Our target was a CBS domain-containing protein: MSTTLERPSTDLTVGELMQPPGLQISDDATADTAMDVLLSSGTGHLLVRDEDGRCAGLLTRLHLAPFQARSWYTEHTRVRDIRHDRGPFATASMPVALAATAMRSRGLDAWPVIDHDGHAIGLLTA

Our starting binder was a nanobody: QVQLQESGGGLVQPGGSLRLSCAASGFTVSDYWMSWVRQAPGEGREWVSYIAGDDGTTYYADSVKGRFTIARDNVKNTLYLLMDSLKSDDTAVYYCARIGSPNDNYIAPGSRAVWGQGTQVTVSS

Backbone model:
């Protein structure tokens, strides 16, 4: 009698399924720069990079919504001071099934993937 | 001076083809993330495609996948959008944009996208 279950393709690691990191924005950039980049790139999110080159989070259009139509705020507010999705982040060796569970638990549509030095190497999307 | 100038728009029948050009001056096109964005009358801007400056990877909106091709010509320093199988829904002003920093997918403090003036594409029977 066989009890072996078929392994679904979701046994893949995050590194095997992740997208390239795409455009990254400085945490010292202004909100209006972030808004302009989202518009011109068509992405719904940006990876945030701190001054050491490490991934600091994920910024989305929803995080920027409060700053629309308020030009002084958008020109003077830095990305680091906007509420956005912060760590912890995924690693390439993490199983996709585990990453999917973590994303659902945190309500994330996208999750940065980092290397051992904390640099963004990819993005996992739901 | 950094400038982008689009051309190649026009009137075309449904199912037809066009090639849009975006001539760049003041910088090297292959060093940057370059994008096409369109705006139909009375609508917001809709992203169409971009090409990554670091590895040349291309990305497309679902509405144009399989019909449009983004490309660049380093000799002419020009970005292209090759549009096939055009539909009435493709009617818009098409803009090209330069994004980010040279040879990097990184947006530094004070960076801004550079936009062209646009070229009109009209798909009408």
């Amino acid at each position: 009698m066989s009890t072996t279950l078929e392994r679904p393709s979701t046994d893949l690691t995050v590194g095997e399924l992740m997208q390239p990191p795409g455009l990254q924005i400085s945490d010292d950039a202004t909100a209006d720069t972030a808004m302009d980049v989202l518009l011109s790139s068509g992405t719904g999110h940006l990876l945030v990079r701190d001054e050491d080159g490490r991934c600091a989070g994920l910024l989305t259009r929803l995080h920027l919504a409060p700053f629309q139509a308020r030009s002084w705020y958008t020109e003077h507010t830095r990305v680091r001071d906007i509420r956005h999705d912060r760590g912890p982040f995924a690693t390439a060796s993490m199983p996709v099934a585990l990453a999917a569970t973590a994303m659902r638990s945190r309500g994330l549509d996208a999750w940065p993937v980092i290397d051992h030095d904390g640099h963004a190497i990819g993005l996992l999307t739901a | 001076q950094v400038q982008l100038q689009e051309s190649g728009g026009g009137l075309v029948q449904p199912g037809g083809s066009l090639r849009l050009s975006c001539a760049a001056s003041g910088f090297t096109v292959s060093d940057y993330w370059m994008s096409w964005v369109r705006q139909a009358p009375g609508e917001g801007r809709e992203w169409v495609s971009y090409i990554a400056g670091d590895d040349g990877t291309t990305y497309y909106a679902d509405s144009v996948k399989g019909r449009f091709t983004i490309a660049r010509d380093n000799v002419k320093n020009t970005l292209y959008l090759l549009m096939d199988s055009l539909k009435s829904d493709d009617t818009a002003v098409y803009y090209c944009a330069r994004i980010g920093s040279p040879n990097d997918n990184y947006i530094a403090p004070g960076s801004r996208a550079v936009w062209g003036q646009g070229t009109q594409v009209t798909v009408s029977s």

The site ran from a target loop at Gly22 and Leu23, along a strand from Gln24 to Ser26, to a helix bearing Thr33, Asp36, Val37 and Leu39 through Ser41. The binder's CDR3 loop paired with the strand, while its framework leaned against the helix.

All structures and binding effects here were predicted by computer, not measured. Numbering runs sequentially along each chain rather than following an antibody scheme. Each variant was built on, and compared with, the best design so far, which I'll call the working design.

## Variant 1: I107Y

The interface after I107Y was predicted to be far less stable. In CDR3, Ile107 had made backbone hydrogen bonds with target Gln24 and Ser26 and packed against Ile25 and Val37. Tyrosine yielded no reliable pose, perhaps because its ring was too large for that spot.

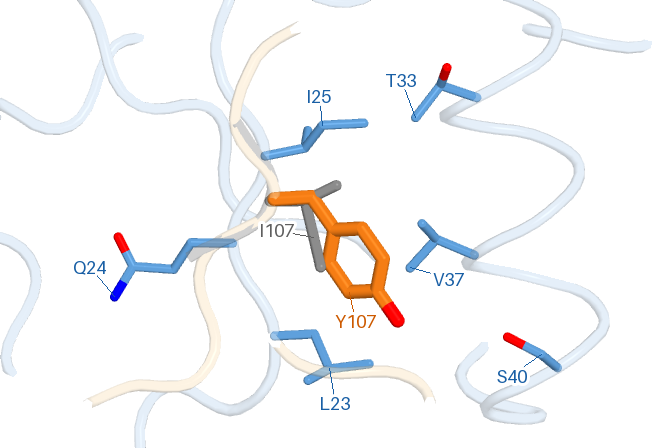
I107Y, with the old side chain gray, the new one orange, and target residues including Ile25 and Val37 blue. In every panel, a dashed line is a polar contact in that particular model; only those that persist from model to model count as bonds in the text.

## Variant 2: Y50F+Y106I

I'd call Y50F+Y106I a heavy loser for predicted binding. Tyr50 in CDR2 had rested on target Ser41, while Tyr106 in CDR3 had hydrogen-bonded to target Ser26 and touched Arg49. Both hydroxyls were removed and the binder's placement became uncertain, but neither mutation could be singled out.

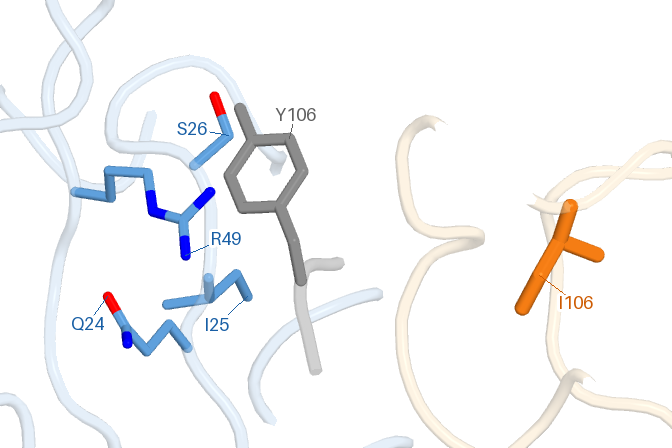
Y106I overlaid on the earlier pose, near target Ser26 and Arg49.

## Variant 3: A97G

Compared with the working design, A97G produced looser modelled binding. Ala97, at the base of CDR3, had only grazed target Ser40. Glycine kept no lasting contact, and framework Arg45 came off target Leu39, so the methyl group may have supported the surrounding structure.

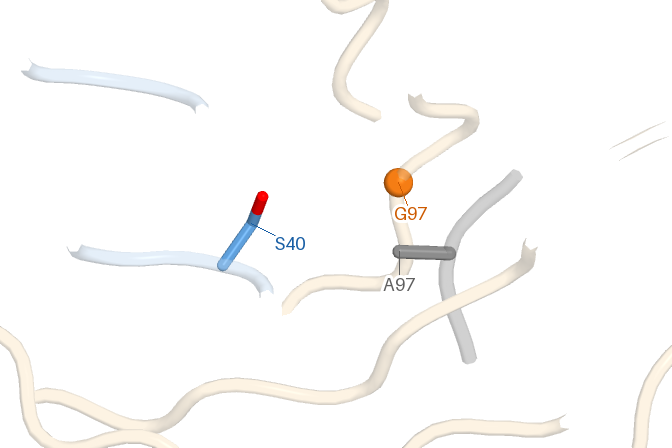
A97G beside target Ser40.

## Variant 4: P109D

What P109D did, basically, was reduce predicted binding. Pro109 in CDR3 had lain against target Ser26 and Asp28. Aspartate gained a salt bridge to target Arg78 but brought its negative charge close to Asp28, which probably offset that gain. Binder Ser111 also lost its backbone hydrogen bond to target Thr33.

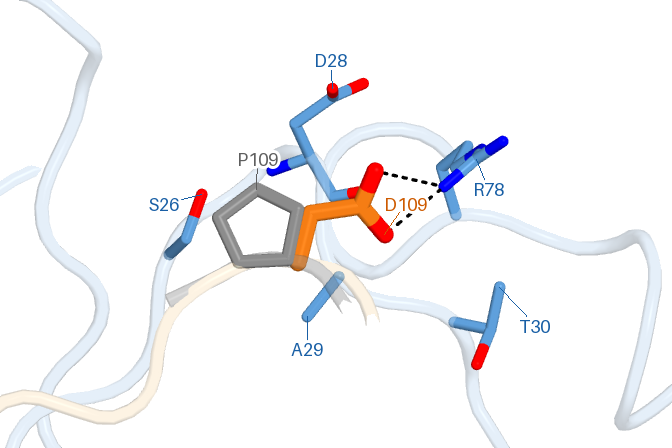
P109D with target Ser26, Asp28 and Arg78.

## Variant 5: W33I+A108V

Against the working design, the computed binding of W33I+A108V was judged about equivalent. Trp33 in CDR1 had covered target Gly22 and Leu23, whereas isoleucine merely brushed Leu23. CDR3 position 108 still just reached target Ser26. Binder Asn105 let go of target Gly22, though new packing by binder Trp47 and Tyr106 may have compensated. Neither mutation was kept.

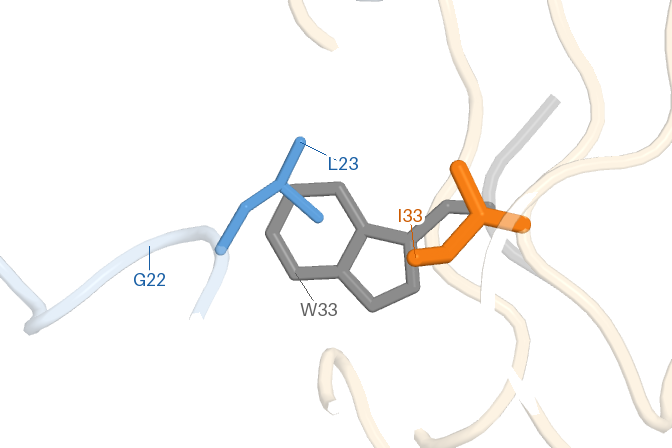
W33I beside target Gly22 and Leu23.

## Variant 6: N105A+P109A

After N105A+P109A, both in CDR3, the modelled interface was plausibly less stable. Ala105 kept the backbone hydrogen bond with target Gln24 but lost asparagine's bond to Gly22. Ala109 still met target Asp28 but no longer Ser26. Either loss could have mattered.

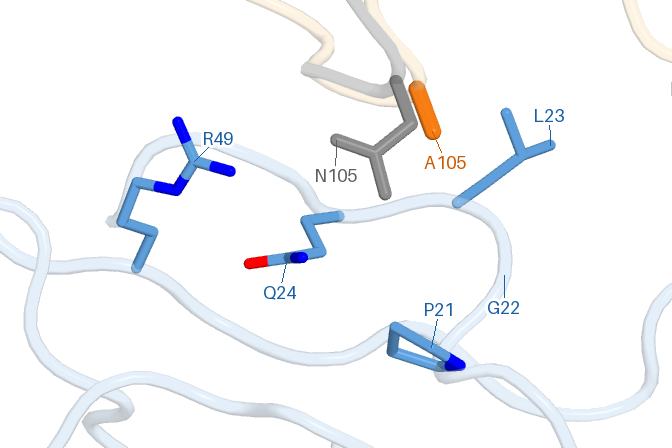
N105A with target Gly22, Leu23 and Gln24.

## Variant 7: P109M

I'd call P109M a loser by a wide predicted margin. Proline's fit against target Ser26 and Asp28 gave way to a complex that could not be placed reliably. Proline restricts the backbone, and a long, flexible methionine may not have held CDR3 in shape.

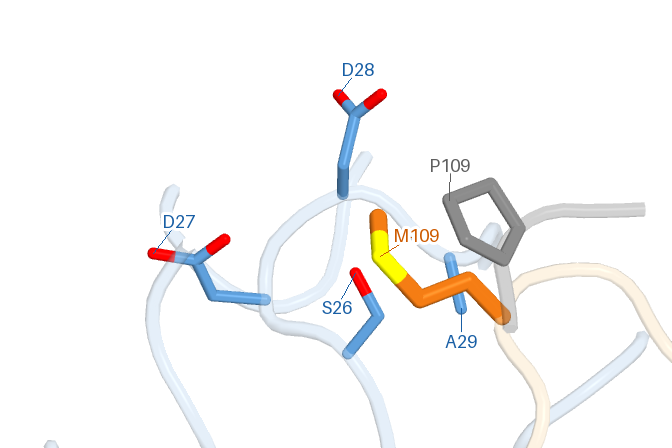
P109M overlaid on the earlier pose, near target Ser26 and Asp28.

## Variant 8: N105M+Y106K

N105M+Y106K produced far looser predicted binding than the working design. It removed the CDR3 side chains that had hydrogen-bonded to target Gly22 and Ser26, and no trustworthy pose emerged. Lysine might also have been repelled by target Arg49.

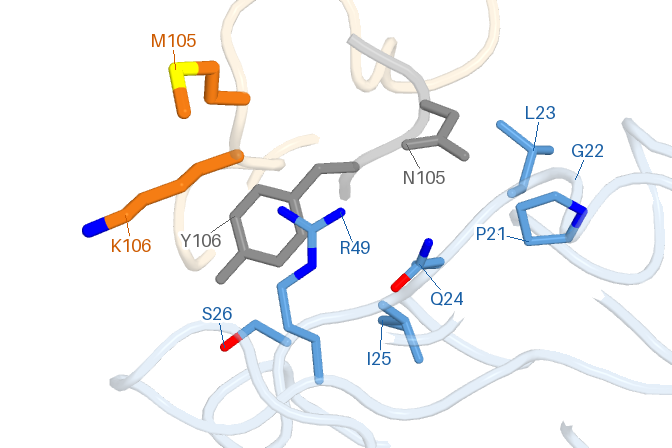
N105M+Y106K overlaid on the earlier pose, near target Gly22, Ser26 and Arg49.

## Variant 9: N105R+Y106M

What N105R+Y106M did was sharply reduce expected binding. The same CDR3 positions were altered, and again the pose was unresolved. Methionine is uncharged, so losing the aromatic ring against target Ser26 and Arg49 was a plausible shared cause, although position 105 changed both times too.

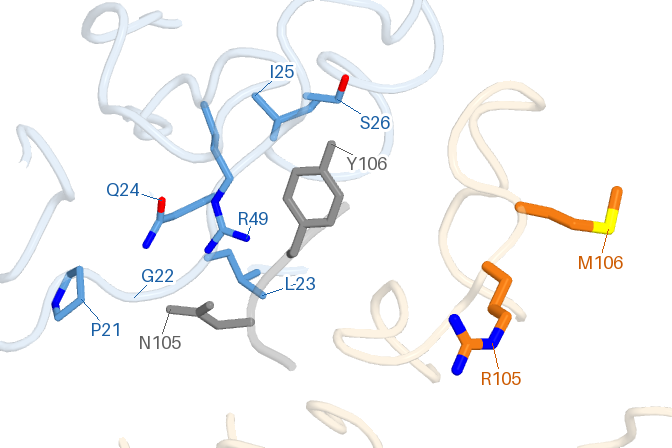
N105R+Y106M overlaid on the earlier pose, near target Gly22, Ser26 and Arg49.

## Variant 10: S35L+Y50H

The modelled binding of S35L+Y50H was judged far worse. Ser35 in CDR1 had hydrogen-bonded to the backbone of target Ser40, and binder Tyr50 had packed on neighbouring Ser41. Leucine's side chain cannot make that bond, but with paired mutations and no dependable pose, the cause stayed open.

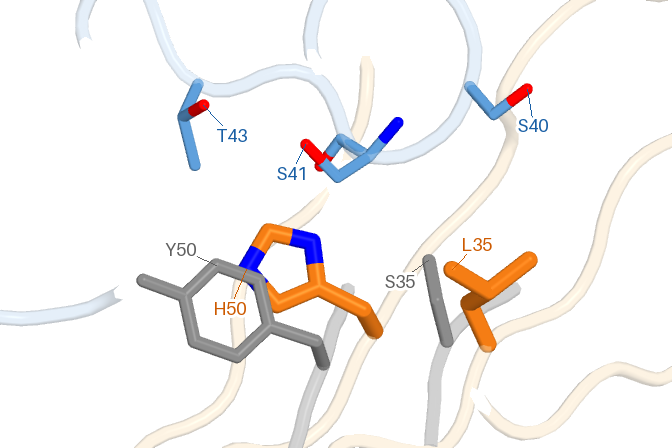
S35L+Y50H with target Ser40, Ser41 and Thr43.

## Variant 11: Y106T+R112N

The interface after Y106T+R112N was computed to be much less stable. In CDR3, Arg112 had formed a salt bridge with target Asp32 and a hydrogen bond to Thr33. Its charge disappeared along with the Tyr106 ring beside the target strand, leaving no convincing arrangement.

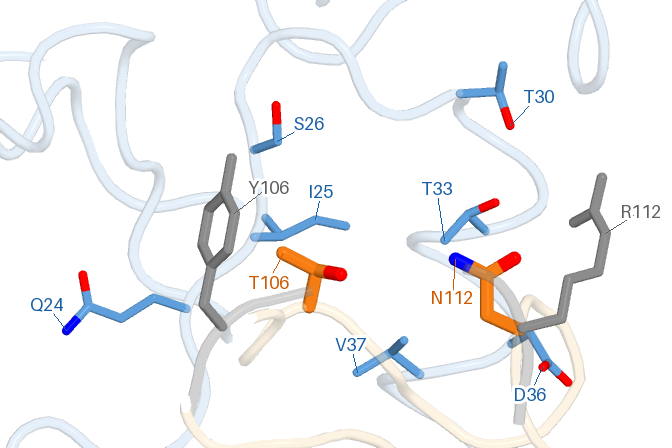
Y106T+R112N overlaid on the earlier pose, near target Ser26 and Thr33.

## Variant 12: S35I+S111P

I'd call S35I+S111P a big loser for modelled binding. Binder Ser35 had bonded to target Ser40, and the backbone of CDR3 Ser111 to target Thr33. Isoleucine lacks a hydroxyl and proline a backbone NH, so either might have broken a bond, but the pose was too uncertain to tell.

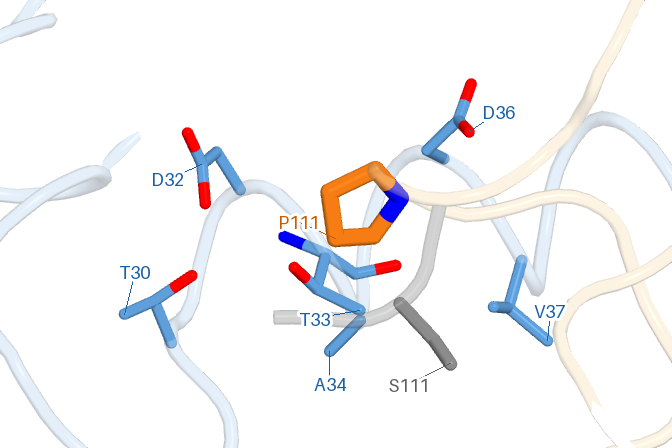
S111P overlaid on the earlier pose, near target Thr33 and Asp36.

## Variant 13: I107Y+P109N

Relative to the working design, I107Y+P109N produced looser computed binding. It replaced CDR3 side chains that had packed on target Ile25, Val37, Ser26 and Asp28, and gave no clear pose. The drop was milder than for I107Y alone, which the contacts did not explain.

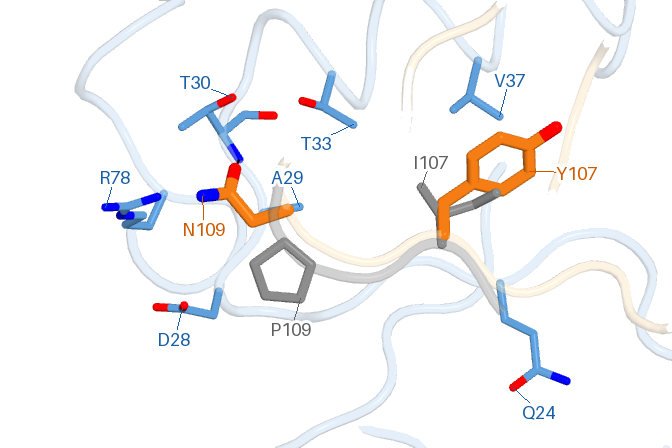
I107Y+P109N with target Gln24, Asp28 and Val37.

## Variant 14: W33V+N105Q

What W33V+N105Q did, basically, was leave predicted binding about where it was. Val33 in CDR1 only skimmed target Leu23, and Gln105 in CDR3 retained just the backbone bond with target Gln24. Binder Arg112 lost its bond to target Thr33. The former contacts with target Gly22 thus looked dispensable. The starting sequence remained the working design.

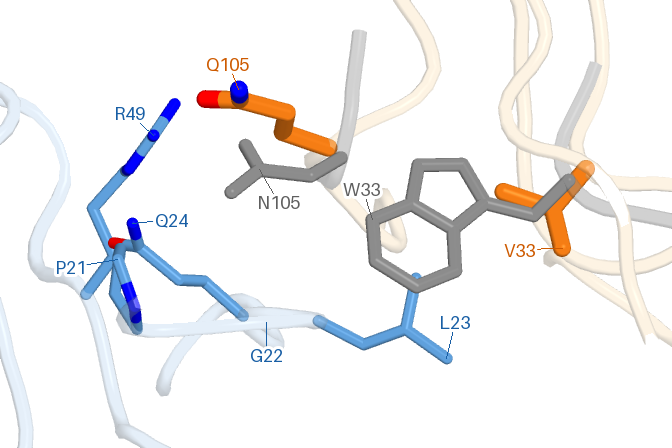
W33V+N105Q with target Gly22, Leu23 and Gln24.

## Variant 15: A108G

The predicted binding of A108G was judged better, and it became the working design. Ala108 in CDR3 had scarcely reached target Ser26, and glycine added only a light touch on Ala29. Elsewhere, binder Ser35, Tyr106 and Ala113 gained packing on target Ser40, Ile25 and Asp36, respectively, though binder Arg112 lost its bond to target Thr33. Glycine's backbone freedom may have let the loop settle closer.

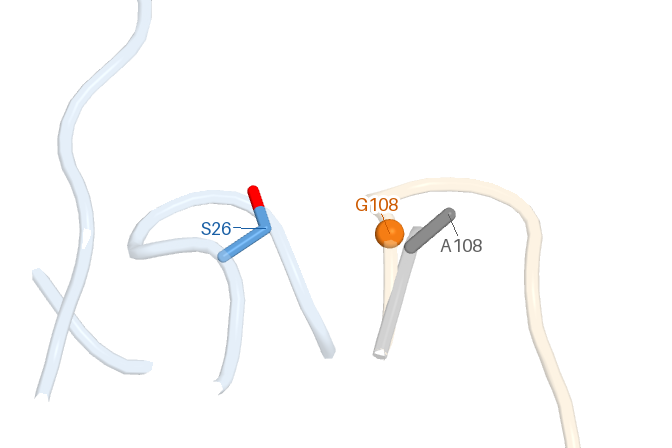
A108G beside target Ser26.

## Variant 16: W33F+A113V

The modelled interface after W33F+A113V was plausibly more stable, and both mutations were carried forward. In CDR1, phenylalanine met target Leu23 as tryptophan had. In CDR3, Val113 kept alanine's contact with target Asp36 and also reached target Val37. That extra nonpolar packing was a likely contributor, though it was never tested alone.

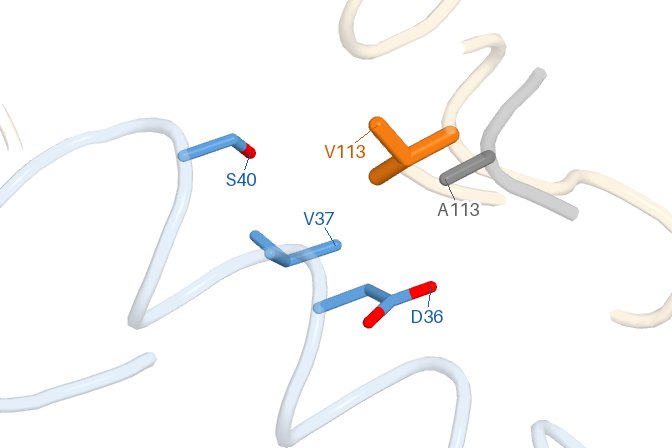
A113V with target Asp36, Val37 and Ser40.

## Variant 17: F33N+S101G

Compared with the working design, F33N+S101G produced tighter predicted binding and was kept. Asn33 in CDR1 largely withdrew from target Leu23, and CDR3 position 101 had no persistent contact before or after, so the benefit was probably indirect. Framework Val37 gained packing on target Leu39, and framework Arg45 a salt bridge with target Asp36. Binder Arg112 regained its bond to target Thr33, while binder Asn105 lost its bond to target Gly22.

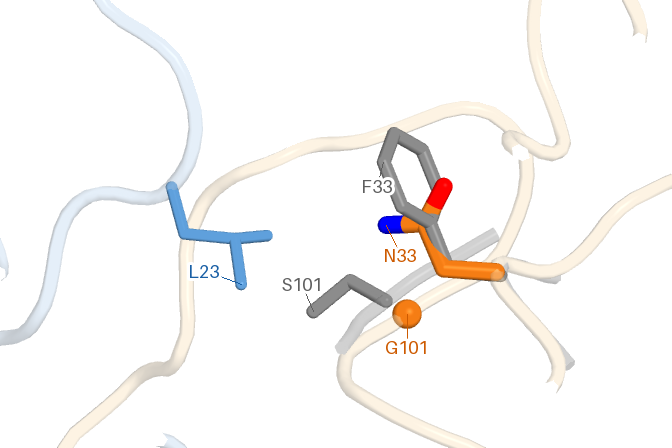
F33N+S101G with target Leu23.

## What the predictions favored

The best design overall combined W33N+S101G+A108G+A113V and was predicted to bind far better than the start: QVQLQESGGGLVQPGGSLRLSCAASGFTVSDYNMSWVRQAPGEGREWVSYIAGDDGTTYYADSVKGRFTIARDNVKNTLYLLMDSLKSDDTAVYYCARIGGPNDNYIGPGSRVVWGQGTQVTVSS

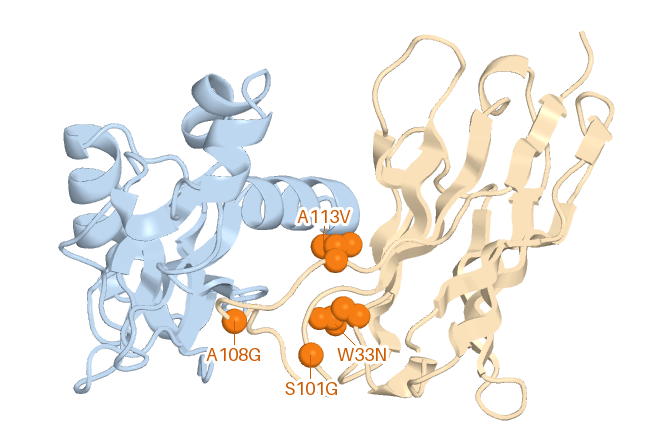
The final complex, with the target pale blue, the binder pale orange, and side chains that differ from the start as orange spheres.

Along the target strand, the predictions favored backbone pairing through binder positions 105 and 107, with a branched, nonpolar isoleucine at 107, flexible glycine at 108 and compact proline at 109. An aromatic tyrosine at 106 also seemed preferred, though it was only ever replaced alongside another mutation.

Against the target helix, the favored binder offered a small hydrogen-bonding Ser35 and packing from Val37, Trp47, Tyr50, Ile99, Val113 and Trp115, several of which were never varied. Its Arg45 and Arg112 supplied polar partners for target Asp36 and Thr33. Binder position 33 did not appear to need a large ring.

The predictions argued against a bulky ring at binder position 107, an acidic or long side chain at 109, and glycine at 97. With less certainty, because the mutations came in pairs, they also disfavored larger nonpolar residues at 35 and the loss of Tyr106.